# Nanobody substitutions against a DsrE family protein

A helix leucine stood out at this site on a DsrE family protein from Nitrospiraceae: the starting nanobody reached it from both CDR2 and CDR3. Nearby lay other nonpolar side chains, a loop with accessible backbone, and some charged residues.

Target sequence: MARFVIAGSKGTDDPTMATLPFIASEAAHEQGHEVVLWLQAEAVVLAKKGMVDGIQGVGLPALKVLANTILSQGIPLWEC

Starting nanobody: QVQLVESGGGSVQAGGSLRLSCAASGYTDSIKTMGWFRQAPGKEREGVAALTDWVDYTYYADSVKGRFTVSLDNAKNTVYLQMNSLKPEDTALYYCAATDKIETKPYRREVYDYWGQGTQVTVSA

Here is the predicted structure of the unmutated complex.
Amino acid sequence: MARFVIAGSKGTDDPTMATLPFIASEAAHEQGHEVVLWLQAEAVVLAKKGMVDGIQGVGLPALKVLANTILSQGIPLWEC
Amino acid sequence: QVQLVESGGGSVQAGGSLRLSCAASGYTDSIKTMGWFRQAPGKEREGVAALTDWVDYTYYADSVKGRFTVSLDNAKNTVYLQMNSLKPEDTALYYCAATDKIETKPYRREVYDYWGQGTQVTVSA
């Protein structure tokens, strides 16, 4: 078991890079690691109501679904 | 700066239903998480249900899943708790709570900034 802080730095203008920190956070949590997802820089916009609703990177799950997973799994989310 | 006022409590026989309301006023635009808590005599205040409108996510304690539904009416700044199939063990003082943060563990009372005064629910056998 390890402890991770996974930082997101991209927002609505880069759907793939906005999504990857959420994917990594879920994957690390599933492996039994302690995880914090930290939204910084442009990613802070993702914490605003409605901002994740239309974000989907090519070949990735919709960000709204991953955000729901972060909540349901109890993965701490920090915003700068 | 945010005031929460609960209503809708009362007495009901087991198997009955009640709907609690929590009206929010003040600087409500910043609120991201709202929750319902309850406290029975001699027990700690425990999280019952919560929602965030950041995404469409709701939380329920295991003891109420399938029986209780939390919902939000944004136009009225009001959160509801629909309580069905009530049991005597649901008897408690019910509190509404709110915070301006996205909380992934919304059952923890320590994360909430604003609290209502509570409304009593009594379920008789």
């Amino acid at each position: 078991m390890a402890r991770f802080v996974i930082a997101g730095s991209k927002g609505t203008d880069d759907p793939t890079m906005a999504t990857l920190p959420f994917i990594a956070s879920e994957a690390a949590h599933e492996q039994g690691h302690e995880v914090v997802l930290w939204l910084q820089a442009e990613a802070v916009v993702l914490a605003k109501k409605g901002m994740v609703d239309g974000i989907q990177g090519v070949g990735l799950p919709a960000l709204k679904v991953l955000a729901n997973t972060i909540l349901s799994q109890g993965i701490p989310l920090w915003e700068c | 700066q945010v005031q929460l006022v609960e209503s809708g409590g009362g007495s009901v026989q087991a198997g009955g239903s009640l709907r609690l309301s929590c009206a929010a006023s003040g600087y409500t635009d910043s609120i991201k998480t709202m929750g319902w808590f309850r406290q029975a005599p001699g027990k700690e205040r425990e999280g019952v249900a919560a929602l965030t409108d950041w995404v469409d996510y709701t939380y329920y304690a295991d003891s109420v899943k399938g029986r209780f539904t939390v919902s939000l009416d944004n136009a009225k700044n009001t959160v509801y708790l629909q309580m069905n199939s009530l049991k005597p063990e649901d008897t408690a003082l019910y509190y509404c709570a709110a915070t301006d943060k996205i909380e992934t563990k919304p059952y923890r009372r320590e994360v909430y900034d604003y609290w209502g005064q509570g409304t009593q629910v009594t379920v008789s056998a």

All structures and changes in binding came from computation, not experiment. Numbering is sequential along each chain rather than by an antibody scheme. Substitutions were always in the binder, and each variant was compared with the reference, the best design up to that point.

## 1. D56E/T104S

In CDR2, D56 formed a salt bridge with target K64. In CDR3, T104 lay against target I70, G74, I75 and that leucine, L71, and hydrogen-bonded to the I75 backbone.

The pair produced tighter predicted binding and became the reference. E56 traded the bridge for a backbone hydrogen bond with target N68. S104 lost I70 but added a hydrogen bond to the G74 backbone, while binder I102 reached L71. A small hydroxyl side chain may suit this loop, though neither substitution was isolated.

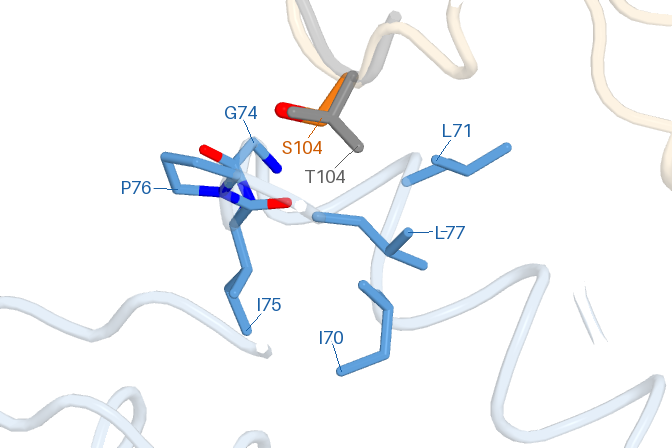
T104S beside target I70, L71, G74 and I75, with the old side chain gray, the new one orange and target residues blue. Here and below, any dashes link polar atoms that lie close in one sampled model; the description keeps to bonds found in a majority of the models.

## 2. I31V/V55M

I31 in CDR1 grazed target K49, and V55 in CDR2 only brushed target V52, A67, N68 and L71.

With these substitutions, predicted binding weakened. M55 rested against all those neighbours and K64, but V31 had no lasting contact. Binder K32 lost a hydrogen bond to the target A47 backbone, and the E56–N68 and I102–L71 contacts disappeared. Methionine may have gained its packing by displacing nearby residues.

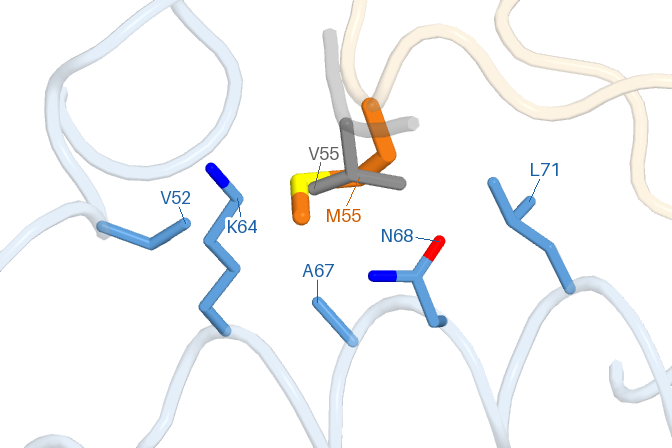
V55M with target V52, K64, A67, N68 and L71.

## 3. S104R/K105R

S104 hydrogen-bonded to the backbone of target G74 and I75, and its CDR3 neighbour K105 leaned on G74.

The predicted outcome was a large loss, and the complex could not be modelled reliably. Arginine preserved the charge at 105, so the likelier problem was a long, charged side chain in serine's close-fitting place.

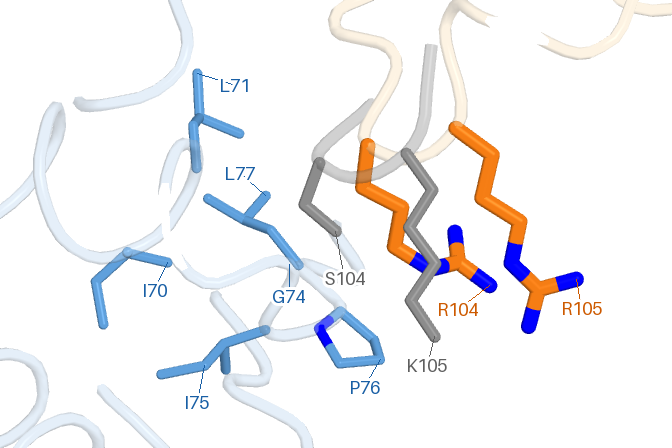
S104R/K105R near target L71, G74, I75 and P76.

## 4. Y57L/K105L

Y57 in CDR2 covered target L71 and S72, while K105 met G74.

The computed comparison was negative for binding. L57 kept tyrosine's partners, but L105 hardly reached G74. New contacts from binder V55 to target N68, and a salt bridge from E56 to target K64, did not compensate. Leucine may have lacked the ring's breadth or the lysine's reach.

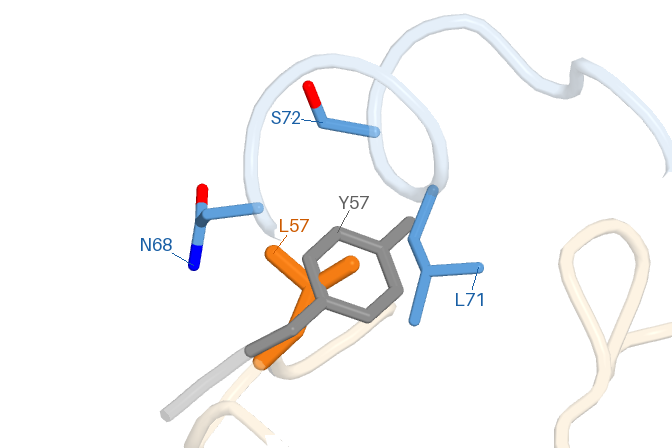
Y57L with target N68, L71 and S72.

## 5. T52I/S104T

T52 in CDR2 only skimmed target L71. S104 sat against L71, G74 and I75.

This variant was predicted to bind more tightly and became the reference. I52 packed against L71, and T104 kept both of serine's backbone hydrogen bonds. Binder V55 and E56 engaged target K64, the latter by a salt bridge, while the K32–A47, E56–N68 and I102–L71 contacts lapsed. Isoleucine's better nonpolar match to the leucine was a plausible cause, although the restored threonine may have contributed.

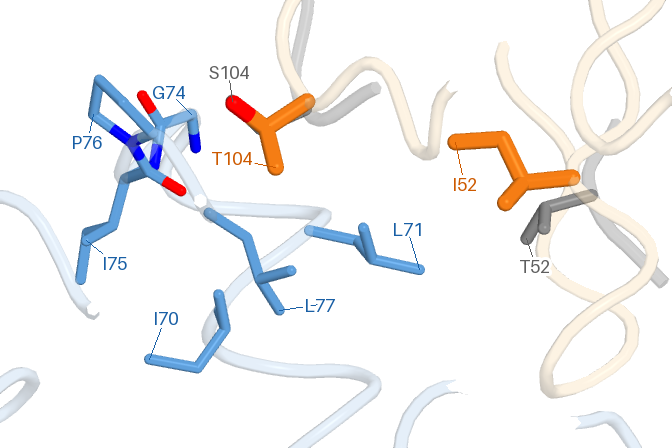
T52I/S104T with target I70, L71, G74 and I75.

## 6. D53W/I102W

D53 in CDR2 formed a salt bridge with target K49, and I102 in CDR3 rested on target A47.

Introducing both tryptophans sharply weakened predicted binding and left no dependable placement. One removed a charge pair and the other probably crowded the alanine; either could have been enough.

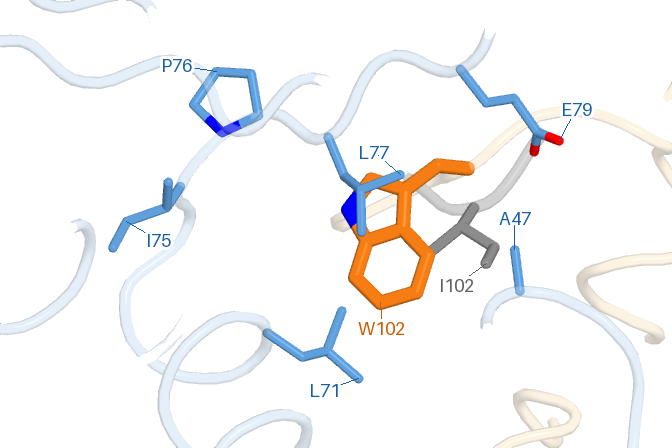
I102W near target A47, L71, L77 and E79.

## 7. W54R/T104Q

W54 in CDR2 nestled among target F22, A47, A67, L71 and L77 and hydrogen-bonded to the L46 backbone. T104 held the backbone of target G74 and I75.

The result was a heavy loss in predicted binding, with the complex left uncertain. Arginine would put charge into a nonpolar pocket, and glutamine was probably too long to reproduce threonine's hydrogen bonds.

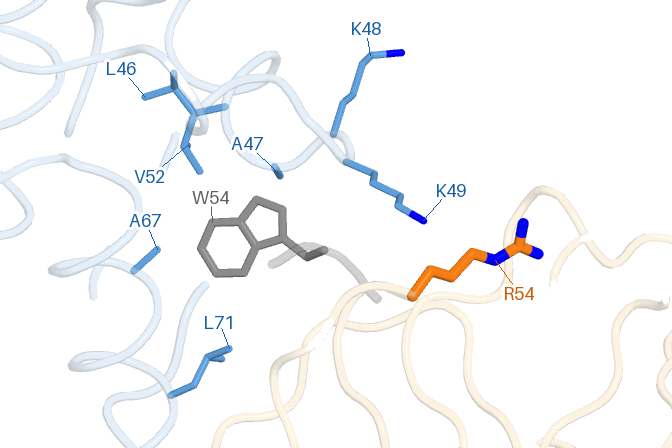
W54R, with the variant laid onto the earlier design's pose, among target L46, A47, A67 and L71.

## 8. Y57W/I102V

Y57 lay over target L71 and S72, and I102 against A47.

Against the reference, the computed effect on binding was strongly negative. W57 retained the same partners, whereas V102 made only glancing contact with target A47, L71, L77 and E79. Valine, one carbon shorter, may have left a gap, though the larger ring could also have cost something.

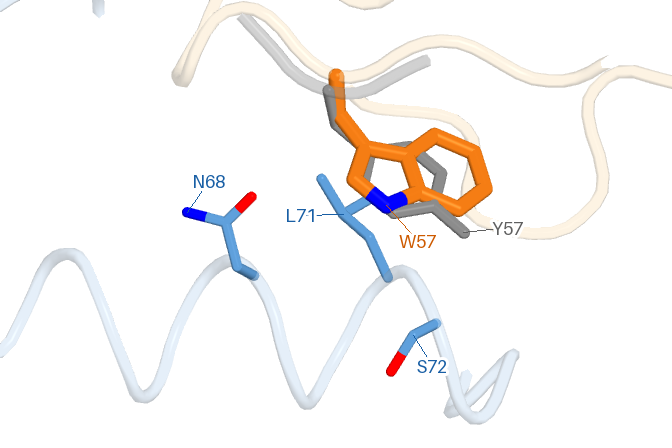
Y57W beside target N68, L71 and S72.

## 9. I102V/T104N

Both CDR3 residues were at the interface, I102 on target A47 and T104 along L71, G74 and I75.

The substitutions produced much weaker predicted binding and no trustworthy model of the complex. Asparagine can hydrogen-bond, but its flat amide differs in geometry from a hydroxyl. Shortening 102 may have loosened the same loop further.

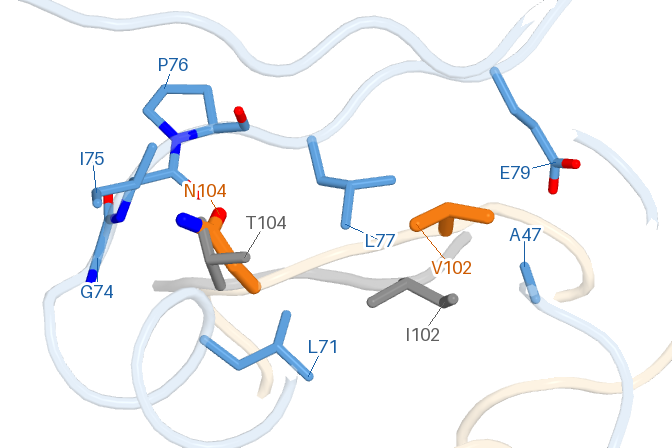
I102V/T104N with target A47, L71, G74, I75 and L77.

## 10. Y57L/T104I

Y57 and T104 approached target L71 from different loops, and T104 also hydrogen-bonded to the target backbone.

Once these were replaced, predicted binding fell steeply and the nanobody's position became uncertain. Y57L had appeared in a milder loss on an earlier reference, which cast suspicion on isoleucine: it branches like threonine but is larger and has no hydroxyl.

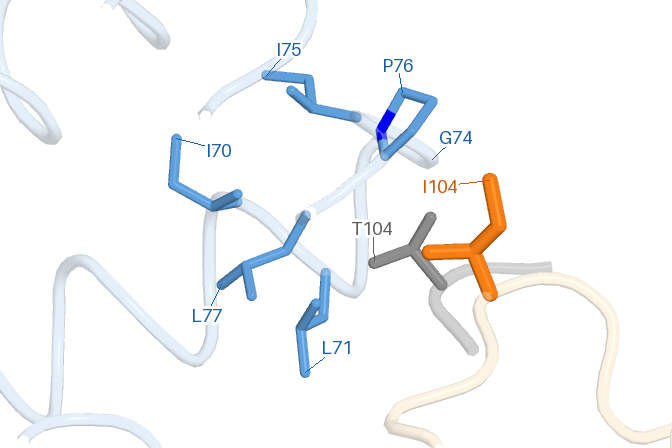
T104I near target I70, L71, G74 and I75.

## 11. Y57S/T104I

Serine replaced the ring lying on target L71 and S72, and isoleucine again replaced the threonine beside G74 and I75.

The predicted outcome was another large loss, without a credible binding mode. A small polar residue at 57 did not rescue I104, and probably gave up useful packing itself.

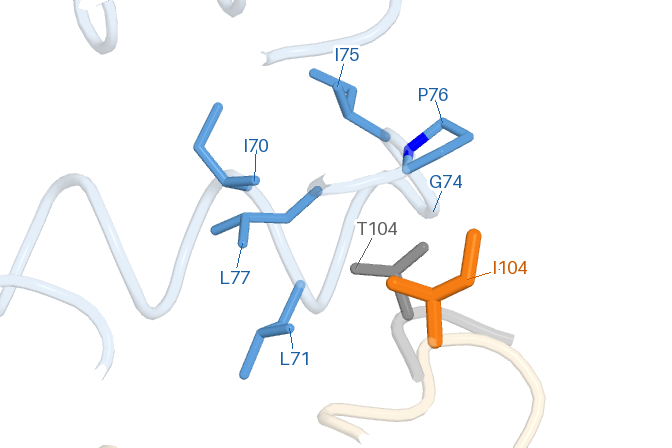
T104I beside target G74, I75, P76 and L77.

## 12. K32H/V55N

K32 in CDR1 formed a salt bridge with target E79, and V55 touched target K64.

The calculation came out strongly negative for binding. H32 merely grazed target A47. N55 hydrogen-bonded to the K64 backbone, but binder E56 lost its bridge to that lysine. Added packing of W54 on target V52 and T104 on target I70 did not offset this. Histidine, shorter and mostly neutral, could hardly replace lysine, and the lost charge pairs probably mattered.

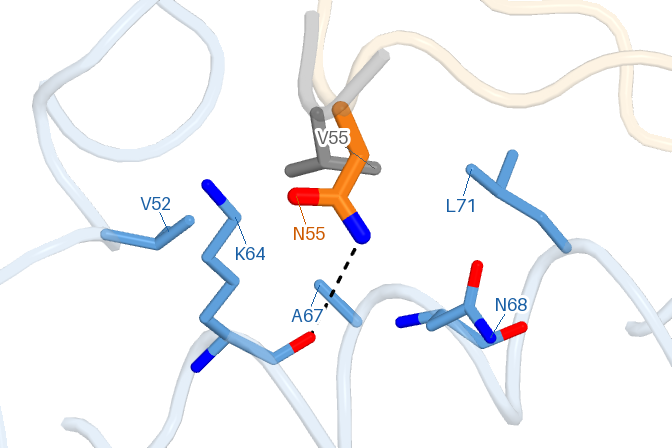
V55N with target V52, K64, A67 and N68.

## 13. D53E/Y57F

D53 paired with target K49, and Y57 covered target L71 and S72.

These substitutions left predicted binding essentially unaltered, so the reference stayed. E53 kept the salt bridge and F57 kept the packing. The flexible lysine apparently accommodated either acid, and the tyrosine hydroxyl seemed dispensable.

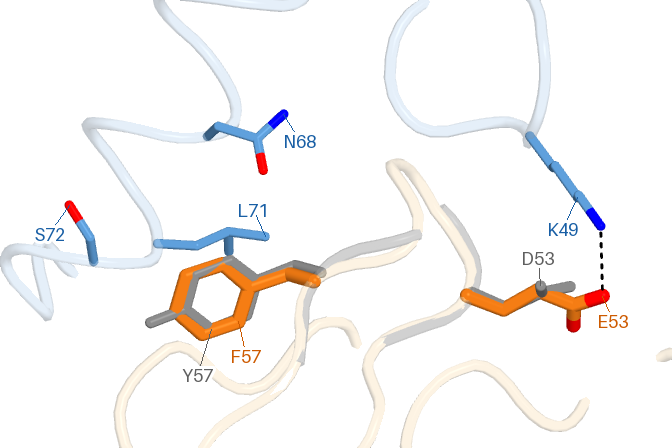
D53E/Y57F with target K49, N68, L71 and S72.

## 14. I52F/W54Y

I52 rested on target L71, beside the pocket where W54 sat and hydrogen-bonded to the target L46 backbone.

With both changed, predicted binding was greatly weakened and no reliable complex emerged. Tyrosine could probably copy neither the indole's shape nor its hydrogen bond, and phenylalanine may have been too bulky at 52.

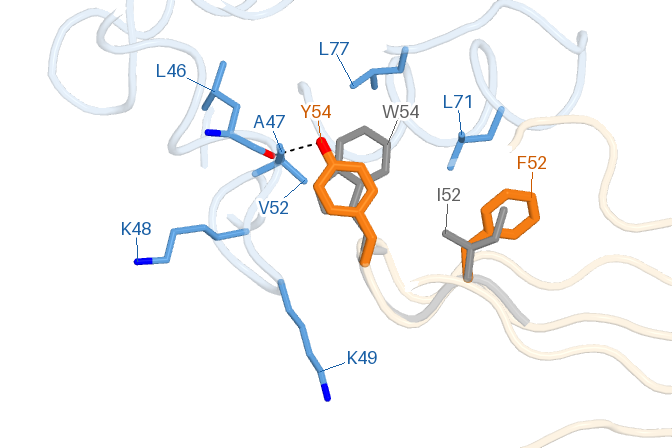
I52F/W54Y near target L46, A47, L71 and L77.

## 15. W54D/I102V

W54 and I102 both contacted target A47, with W54 extending to F22, A67, L71 and L77.

Relative to the reference, this was a severe predicted loss, and the binding mode was unresolved. Aspartate would leave much of the pocket empty and bring charge among nonpolar side chains, while valine trimmed the adjacent packing.

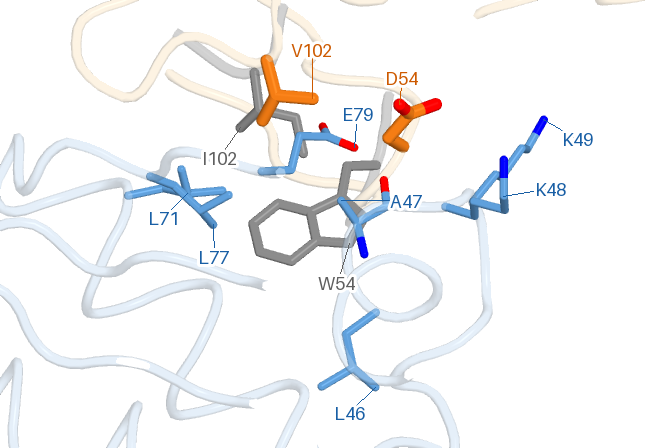
W54D/I102V with target L46, A47, L71 and L77.

## 16. I102V/K105L

In CDR3, I102 met target A47 and K105 met target G74.

The computed result was strongly negative for binding, with no convincing placement. Every variant containing V102 had now fared far worse, whatever its partner. That suggested isoleucine's extra carbon mattered, although I102V was never tried alone.

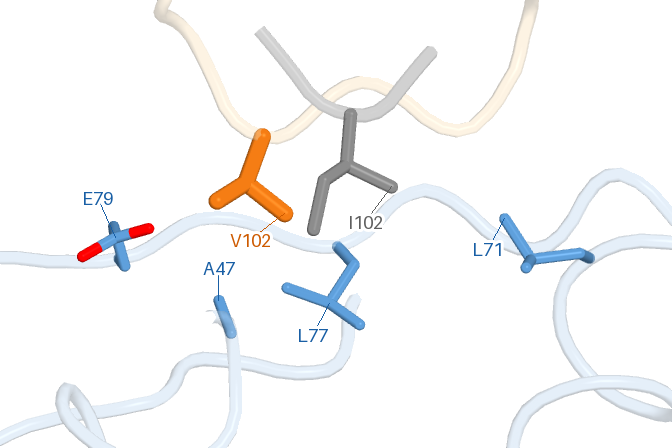
I102V with target A47, L71, L77 and E79.

## 17. I52F/Y57F

I52 and Y57 both lay against target L71, and Y57 also touched S72.

The pair gave far weaker predicted binding and an uncertain complex. Since F57 had been tolerated alongside E53, F52 was the likelier cause, perhaps because a rigid ring could not fit where isoleucine did.

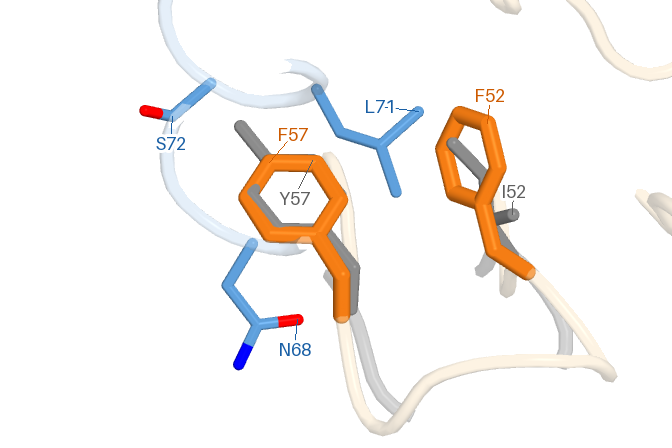
I52F/Y57F beside target N68, L71 and S72.

## 18. E56D/T58P

E56 formed a salt bridge with target K64. T58, also in CDR2, made no persistent contact with the target.

When these substitutions entered the reference, predicted binding improved, and both were kept. D56 bridged to target K49, and binder V55 left K64. P58 stayed clear of the target, so contacts did not explain any role it had. Proline may have stiffened CDR2, helping orient the aspartate toward K49.

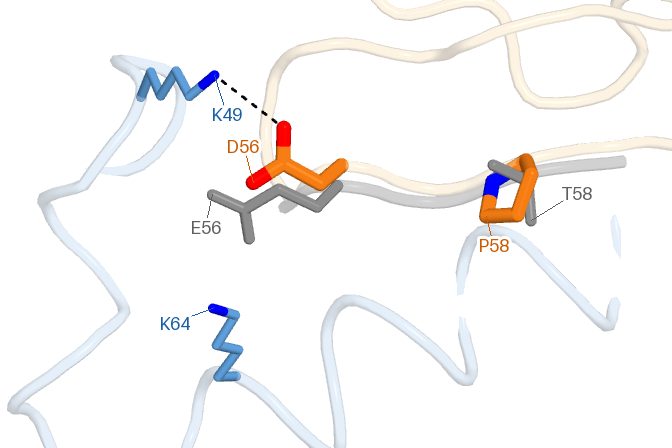
E56D/T58P with target K49 and K64.

## The final design

Variant 18 was the best overall, with a confidently modelled interface and far better predicted binding than the start.

Final nanobody: QVQLVESGGGSVQAGGSLRLSCAASGYTDSIKTMGWFRQAPGKEREGVAALIDWVDYPYYADSVKGRFTVSLDNAKNTVYLQMNSLKPEDTALYYCAATDKIETKPYRREVYDYWGQGTQVTVSA

Because positions 56 and 104 had returned to their original residues, only T52I and T58P distinguished it from the starting sequence.

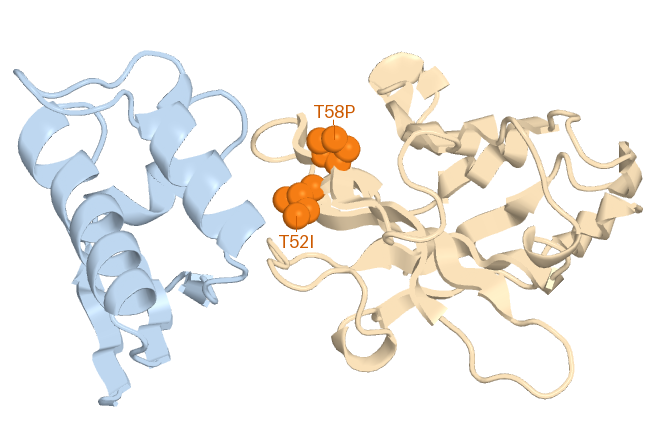
The final complex, with the target pale blue, the binder pale orange and side chains that differ from the start as orange spheres.

## What the predictions favored

Substitutions always came in pairs, so these preferences were inferred. The predictions favored close nonpolar packing around target L71 and A47: tryptophan at binder 54 to fill the pocket and bond to the target L46 backbone, isoleucine at 52 and 102, and tyrosine or phenylalanine at 57. At 104 they favored threonine or serine, small enough to sit against target G74 and I75 and hydrogen-bond to their backbone.

Around this core, they favored complementary charges, with binder K32 facing target E79 and acids at 53 and 56 facing target K49. Lysine at 105, valine at 55 and proline at 58 completed the best design.

The changes to avoid were replacing W54, putting phenylalanine at 52, shrinking or enlarging I102, placing larger side chains at 104, and removing the charge at 32 or 53. Extra contacts did not ensure better predicted binding when they came at the expense of existing ones.